A binder for this site on a YHS domain-containing protein from Bacteroidota had to accommodate opposite charges and exposed hydrocarbon within a small area. Lysines, glutamates and leucines lay side by side on a helical surface, bordered by a strand and a loop, so that a side chain suited to one neighbour could be ill suited to the next.

The target sequence was: MKNLLYVALFLLSTQSFAQNSDFYTEKGYAVMGYDVVAYFDNHAVAGNKAKYSYKYDGVLFAFSTTENLNKFKADPKQYLPQYGGHCSYAMATKGSKVSPDPEVFEIRDGKLHLFHRKKGLENWLEEGPEKLRDQADKNWAKLTKKE

The starting design, a 69-residue minibinder that presented two helices to the site, was: QLLNTPSGRSKYYDKKFKELMKRYEEARRNGGSKEELAELIQQIRNLADEEEAADEYFRRNGLDDDDDQ

Structure prediction before any mutation:
Amino acid sequence: MKNLLYVALFLLSTQSFAQNSDFYTEKGYAVMGYDVVAYFDNHAVAGNKAKYSYKYDGVLFAFSTTENLNKFKADPKQYLPQYGGHCSYAMATKGSKVSPDPEVFEIRDGKLHLFHRKKGLENWLEEGPEKLRDQADKNWAKLTKKE
Amino acid sequence: QLLNTPSGRSKYYDKKFKELMKRYEEARRNGGSKEELAELIQQIRNLADEEEAADEYFRRNGLDDDDDQ
Repeated sequence: MKNLLYVALFLLSTQSFAQNSDFYTEKGYAVMGYDVVAYFDNHAVAGNKAKYSYKYDGVLFAFSTTENLNKFKADPKQYLPQYGGHCSYAMATKGSKVSPDPEVFEIRDGKLHLFHRKKGLENWLEEGPEKLRDQADKNWAKLTKKE
Repeated sequence: QLLNTPSGRSKYYDKKFKELMKRYEEARRNGGSKEELAELIQQIRNLADEEEAADEYFRRNGLDDDDDQ
């Protein structure tokens, strides 16, 4: 009786860890712990996980300053990366979730786009980022279709 | 900083790439013409071609130092 109750309680506690699979994460952090607010000032910088972490939609975000943490808390959807932070070029061309390089990005029409490599961003800019964004949006909708 | 290692060349060109992307984003934000933006995209492409040529030059001539970083 006691051992069975302990096993049941242990199993319940381990099932409480849910994470939103739409985001690219490493060790629970979106965008490898880079400050998603800082990108909108054209800075790719790692956040301070110890001082400025915040959980949103089951995923951890790290920020480099108190100000950026507070901006995100006030309006998270303004700063979320497109396609969960997966490579925008791969999403457009293949409909695939490919990891980002957090140093390779662009802001377009107020939206954060990340890329796997510099070459992907170069191709994106040269091939037509607005058209590719429309393709990536369609592909992302298919992958994240909620019913 | 060190162009005679693959990692040193990568760091040098990554810095230059970031500088060009910053100029591109600033130009876009400030309403830059399509011609101005296309010129900046071409400079980004030219930088990539330069990196490729440097990598091939060092590899072809056996000039790379060991790089375990």

All structures and outcomes were computed, by comparing predicted interfaces, and none was measured. Each variant was made from the best design so far, the incumbent, and judged against it.

The first variant carried K22D, at a helix 1 lysine that only grazed the target's loop residue N42. Relative to the incumbent, the predicted interaction was neither stronger nor weaker, and the mutation was set aside. The aspartate formed a hydrogen bond with N42, but binder K18 lost its salt bridge to target E103, and the two changes may have cancelled.

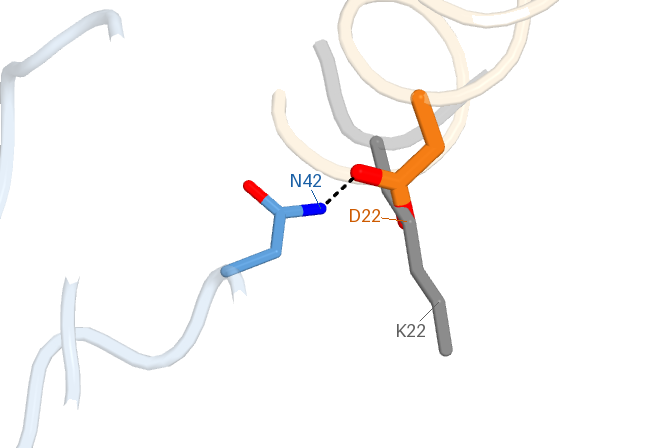
K22D beside target N42, with the old side chain in gray, the new one in orange and the target's residues in blue. Throughout, dashed lines are the polar contacts of just the one model drawn; the text follows the consensus of the predictions, so the two can differ.

E51R reversed the charge of a helix 2 glutamate that paired with target K118. Introducing it kept the predicted affinity about the same, and the incumbent stayed. The binder adopted a different pose, in which the arginine paired with target E126, so the result said little about tolerance for a positive charge near K118.

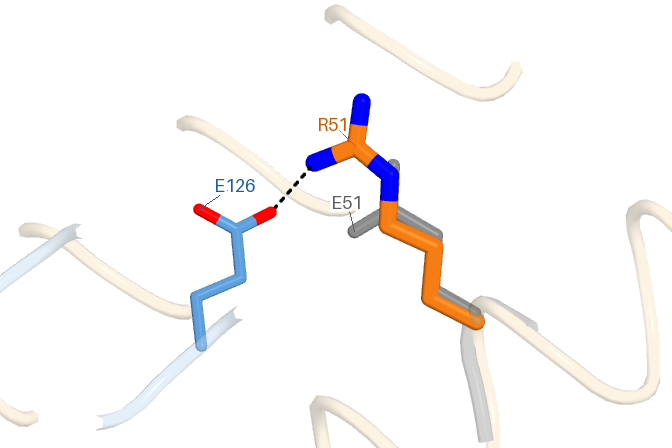
E51R and target E126, with the old binder laid onto the new pose.

R45S shortened a helix 2 arginine that formed salt bridges with target E122 and E126 while lying close to the like charge of K119. The mutation was predicted to be neutral for binding and was not retained. Serine hydrogen-bonded to E126 and packed against it, and binder A48 came to rest on E122. These contacts, with relief from repulsion, plausibly offset the lost ion pairs.

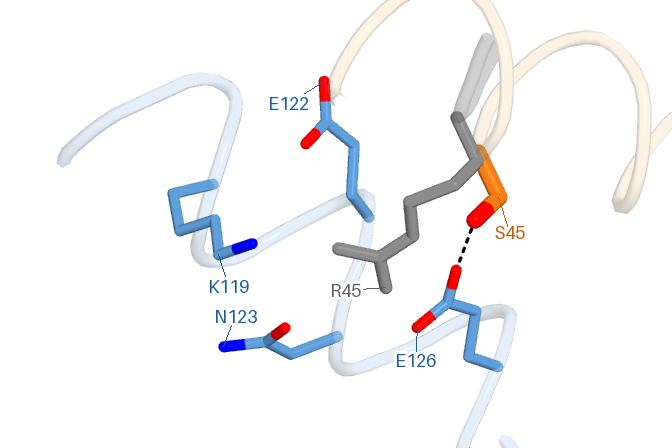
R45S among target K119, E122, N123 and E126.

Y24D and R28W were combined in helix 1. The tyrosine had hydrogen-bonded to target R108 and lain against L125, while the arginine had hydrogen-bonded to the backbone of target I107 and rested on R108 despite their shared charge. Predicted affinity decreased, and the pair was rejected. No reliable pose emerged. Replacing an aromatic ring with a carboxylate beside a leucine was a plausible cost, but it could not be separated from the effect of the tryptophan.

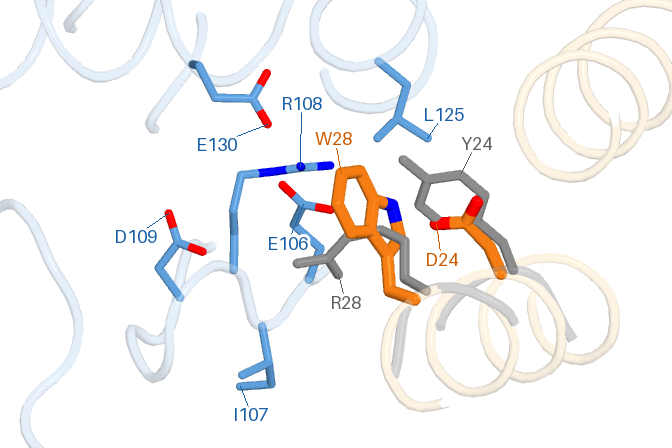
Y24D and R28W laid onto the earlier design's pose, near target E106, I107, R108, D109, L125 and E130.

F17E altered the helix 1 phenylalanine that lay against target K118 and L121. Grafting it onto the incumbent loosened the predicted grip, and it was discarded. The variant could not be placed with confidence. Although glutamate might have paired with the lysine, this position probably needed a nonpolar surface to cover the leucine and the lysine's aliphatic stem.

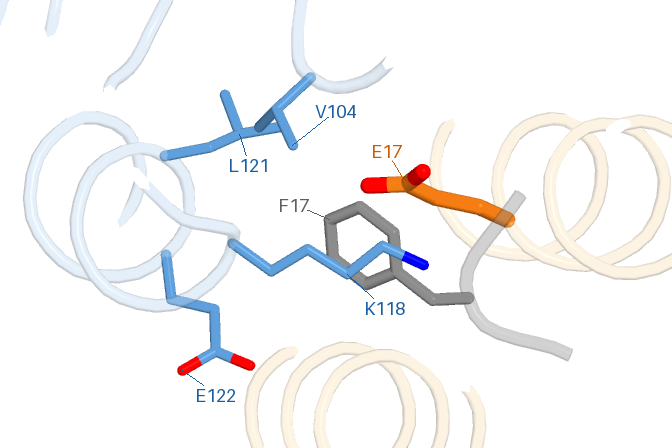
F17E near target V104, K118, L121 and E122.

I44M exchanged a helix 2 isoleucine that packed against target E122. The modelled interaction became stronger, and this variant became the incumbent. Methionine kept the contact with E122 and also reached L125, presumably because its longer, unbranched chain could extend across the helical surface. The gain came even though binder Y24 lost its hydrogen bond to target R108 in this model.

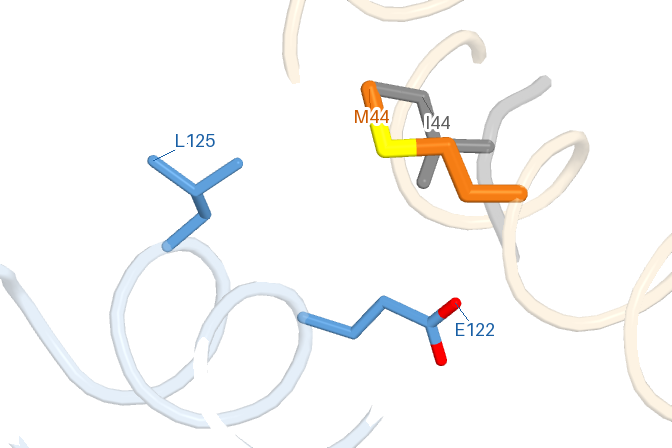
I44M against target E122 and L125.

The next variant joined I41D and E51I in helix 2, where the isoleucine lay on target L125 and E126 and the glutamate paired with target K118. Introducing them lowered the predicted affinity sharply, and neither was kept. No dependable pose remained. Aspartate would have brought a negative charge against a leucine and a glutamate, and isoleucine could not form the salt bridge, but the share of each was unresolved.

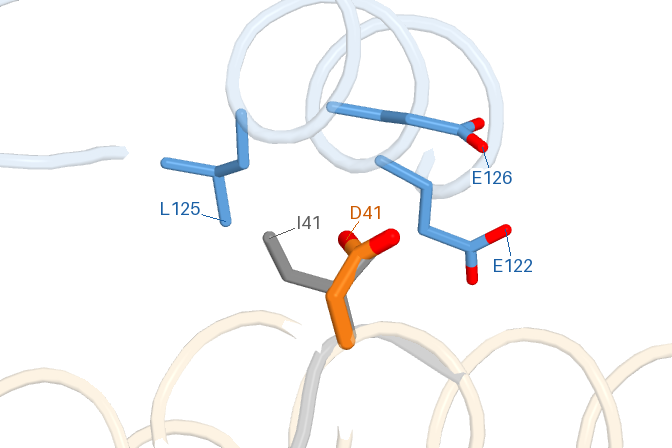
I41D laid onto the earlier design's pose, near target E122, L125 and E126.

R45Y replaced the arginine that now hydrogen-bonded to target N123 and formed a salt bridge with E126. It was predicted to be highly detrimental to binding and was dropped. The position of the bound variant was uncertain. Since serine had been tolerated, loss of charge alone was an unlikely explanation, and the rigid ring more probably fitted poorly among these polar side chains.

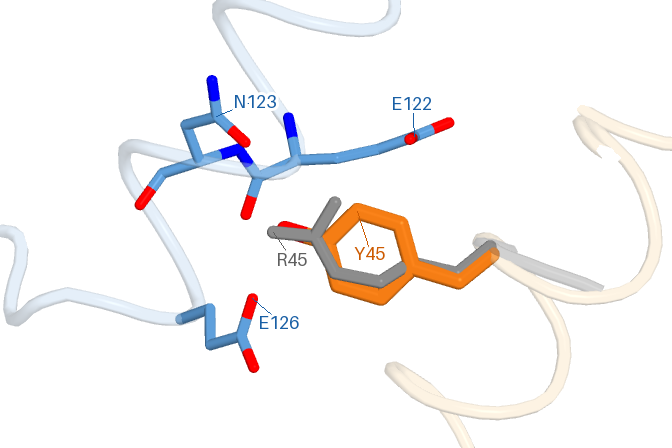
R45Y laid onto the earlier design's pose, near target E122, N123 and E126.

L2N, S10A and E25V were tested together. Neither the binder's loop residue L2 nor S10 in helix 1 touched the target consistently, whereas E25, also in helix 1, sat near the like charge of target E106. Predicted affinity increased, and all three mutations were carried forward. The asparagine and alanine made no lasting contact, and the valine only brushed target N42. Removal of repulsion was a reasonable explanation, although alanine may also have stabilised the helix, and no mutation was tested alone.

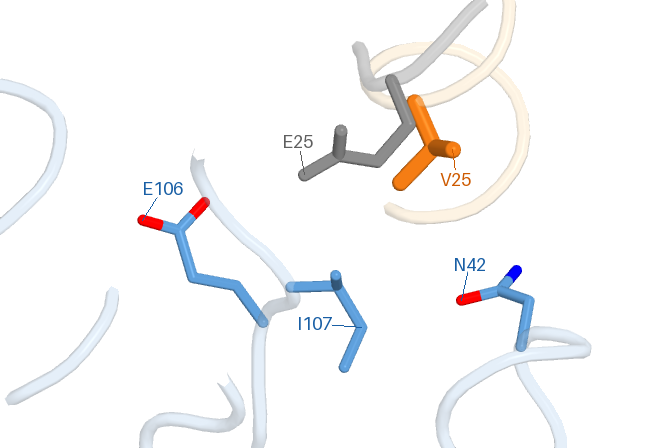
E25V near target N42, E106 and I107.

K22D was then tried in this new background, where the lysine again made only glancing contact with target N42. Grafting it onto the incumbent improved the predicted grip, and it was adopted. The aspartate hydrogen-bonded to N42 as before, this time with no contact lost elsewhere. Its value evidently depended on context, perhaps because the removal of binder E25, one turn away, had made a negative charge easier to accommodate.

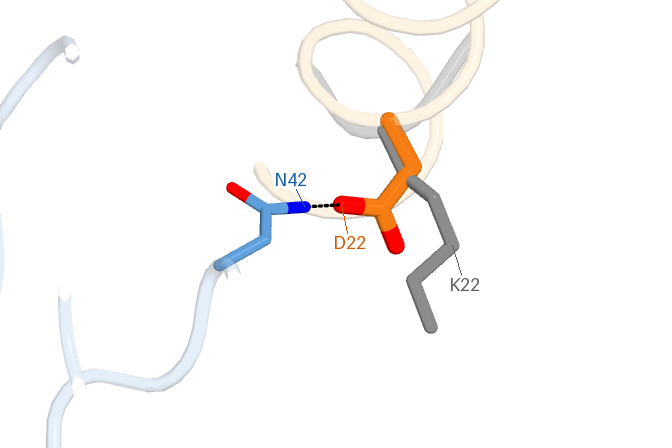
K22D beside target N42.

Y13R, F17W and R28I changed three helix 1 positions. The tyrosine had skimmed target K118, the phenylalanine had packed against K118, L121 and E122, and the arginine had lain near the like charge of R108. The predicted interaction was weaker, and the incumbent stood. Tryptophan retained the packing on K118 and L121 and hydrogen-bonded to E122, while neither R13 nor I28 engaged the target steadily. Binder D49 and E52 also gained salt bridges to target K119. The contacts did not readily explain the decline, nor could it be assigned to one mutation.

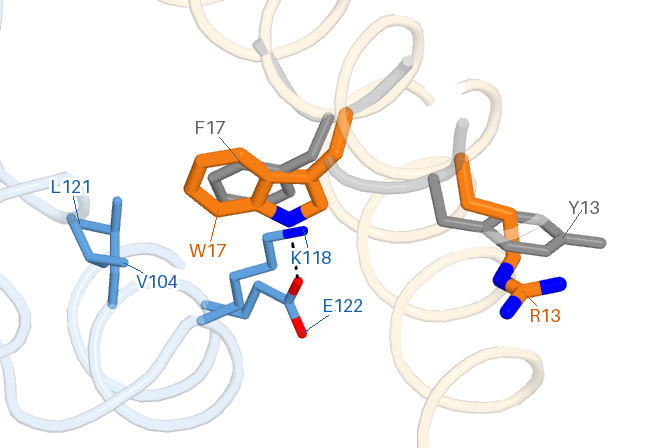
F17W and Y13R near target V104, K118, L121 and E122.

D14S removed a helix 1 carboxylate that formed a salt bridge with target K118. Introducing it lowered the predicted affinity, so the aspartate was kept. Serine still hydrogen-bonded to the lysine, while binder M21 gained contact with target L125 and binder Y24 lost its hydrogen bond to R108. A neutral hydroxyl was probably an inadequate substitute for a full charge opposite K118.

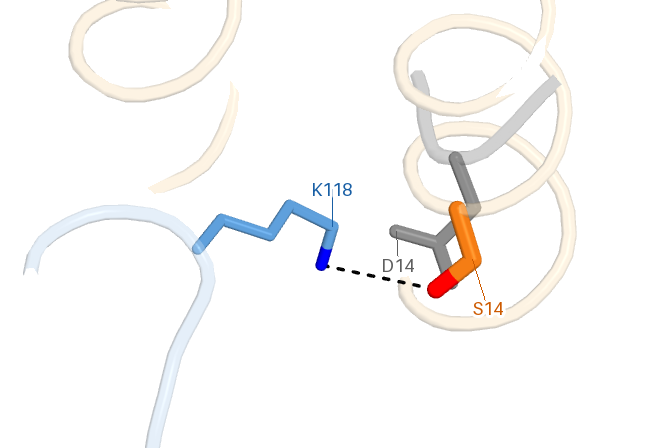
D14S beside target K118.

R45K conserved the charge of an arginine that packed and paired with target E126, hydrogen-bonded to N123 and lay close to K119. The mutation was predicted to be neutral for binding and was not taken forward. Lysine preserved the packing and salt bridge with E126 but not the bond to N123. As with serine, the result suggested that the guanidinium group itself was dispensable.

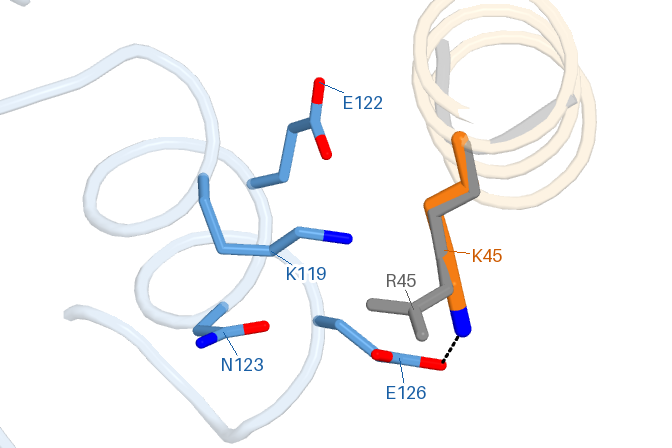
R45K among target K119, E122, N123 and E126.

L40I and A48V were paired in helix 2, where the leucine had no persistent target contact and the alanine lightly touched target E122. Predicted affinity increased, and the variant became the incumbent. I40 likewise did not engage the target, but V48 packed against K118 and K119, and binder E52 gained a salt bridge to K119. Valine probably filled space along the lysines' aliphatic stems, although an indirect contribution from L40I could not be excluded.

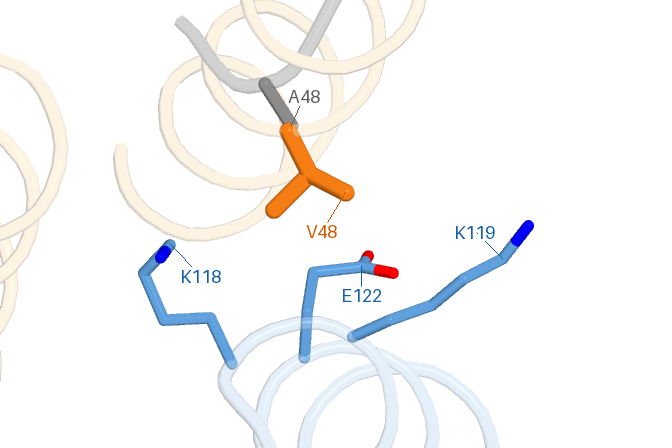
A48V near target K118, K119 and E122.

Y24L replaced the tyrosine that, in this incumbent, hydrogen-bonded to target R108 and lay against L125. Grafting it in greatly loosened the predicted grip, and it was rejected. Leucine still packed against L125 but could not bond to R108, and a new salt bridge between binder R28 and target E106 did not compensate. Because I44M had been favourable despite losing the same hydrogen bond, the size and shape of the ring probably mattered as well as its hydroxyl.

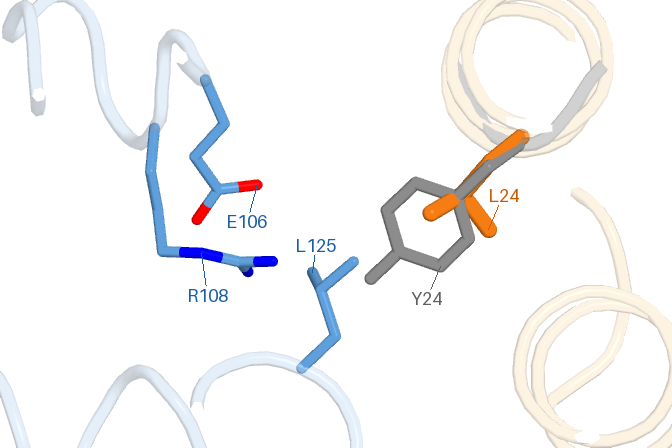
Y24L near target E106, R108 and L125.

Another variant combined K11R, E19D and R45K. The two helix 1 residues had no stable contact with the target, while the arginine packed against target E122 and paired with E126. The predicted interaction was neither stronger nor weaker, and the incumbent was unchanged. R11 and D19 also stayed out of the interface, and K45 kept the packing on E122 without the salt bridge, again suggesting that this ion pair was not essential.

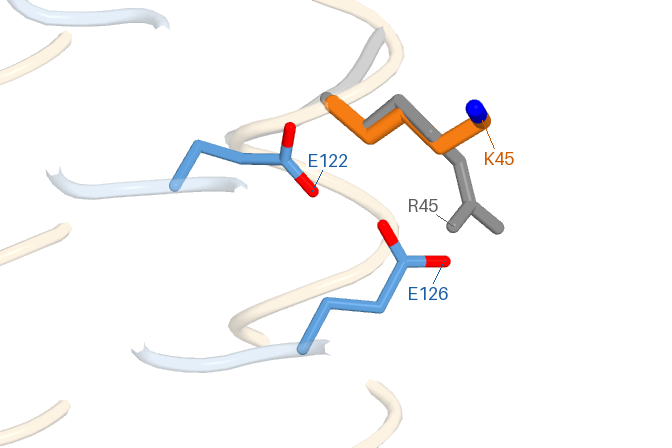
R45K near target E122 and E126.

The best design overall therefore carried L2N, S10A, K22D, E25V, L40I, I44M and A48V. It was predicted to bind far better than the starting design, with a confidently modelled interface.

Its sequence was: QNLNTPSGRAKYYDKKFKELMDRYVEARRNGGSKEELAEIIQQMRNLVDEEEAADEYFRRNGLDDDDDQ

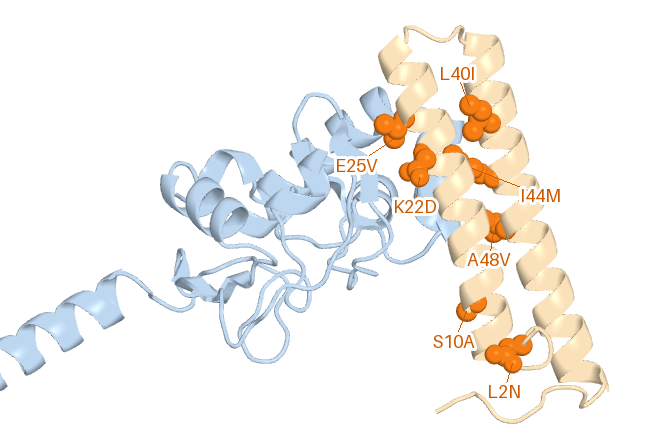
The whole final complex, with the target in pale blue, the binder in pale orange and the side chains that differ from the start as orange spheres.

Taken together, the predictions favoured a nonpolar core bordered by complementary polar groups. On the binder, F17 and M21 covered target L121, while Y24, I41 and M44 covered L125. Single mutations supported phenylalanine over glutamate at 17, tyrosine over leucine at 24, where it could also reach target R108, and methionine over isoleucine at 44. Around this core, the target's lysines were met by carboxylates, with binder D14 and E51 on K118 and E52 on K119, and their stems by a small hydrophobic residue at 48. Of these charges, D14 had the most direct support. Aspartate at 22, facing target N42, was favoured in a background with a neutral residue at 25, while position 45 accepted arginine, lysine or serine opposite target E126. The predictions argued against a carboxylate at 17, loss of the charge at 14, loss of the tyrosine at 24 and a tyrosine at 45. Less certainly, since they were tested only in combination, they also disfavoured acidic residues at 24 and 41, against the target's hydrophobic patch.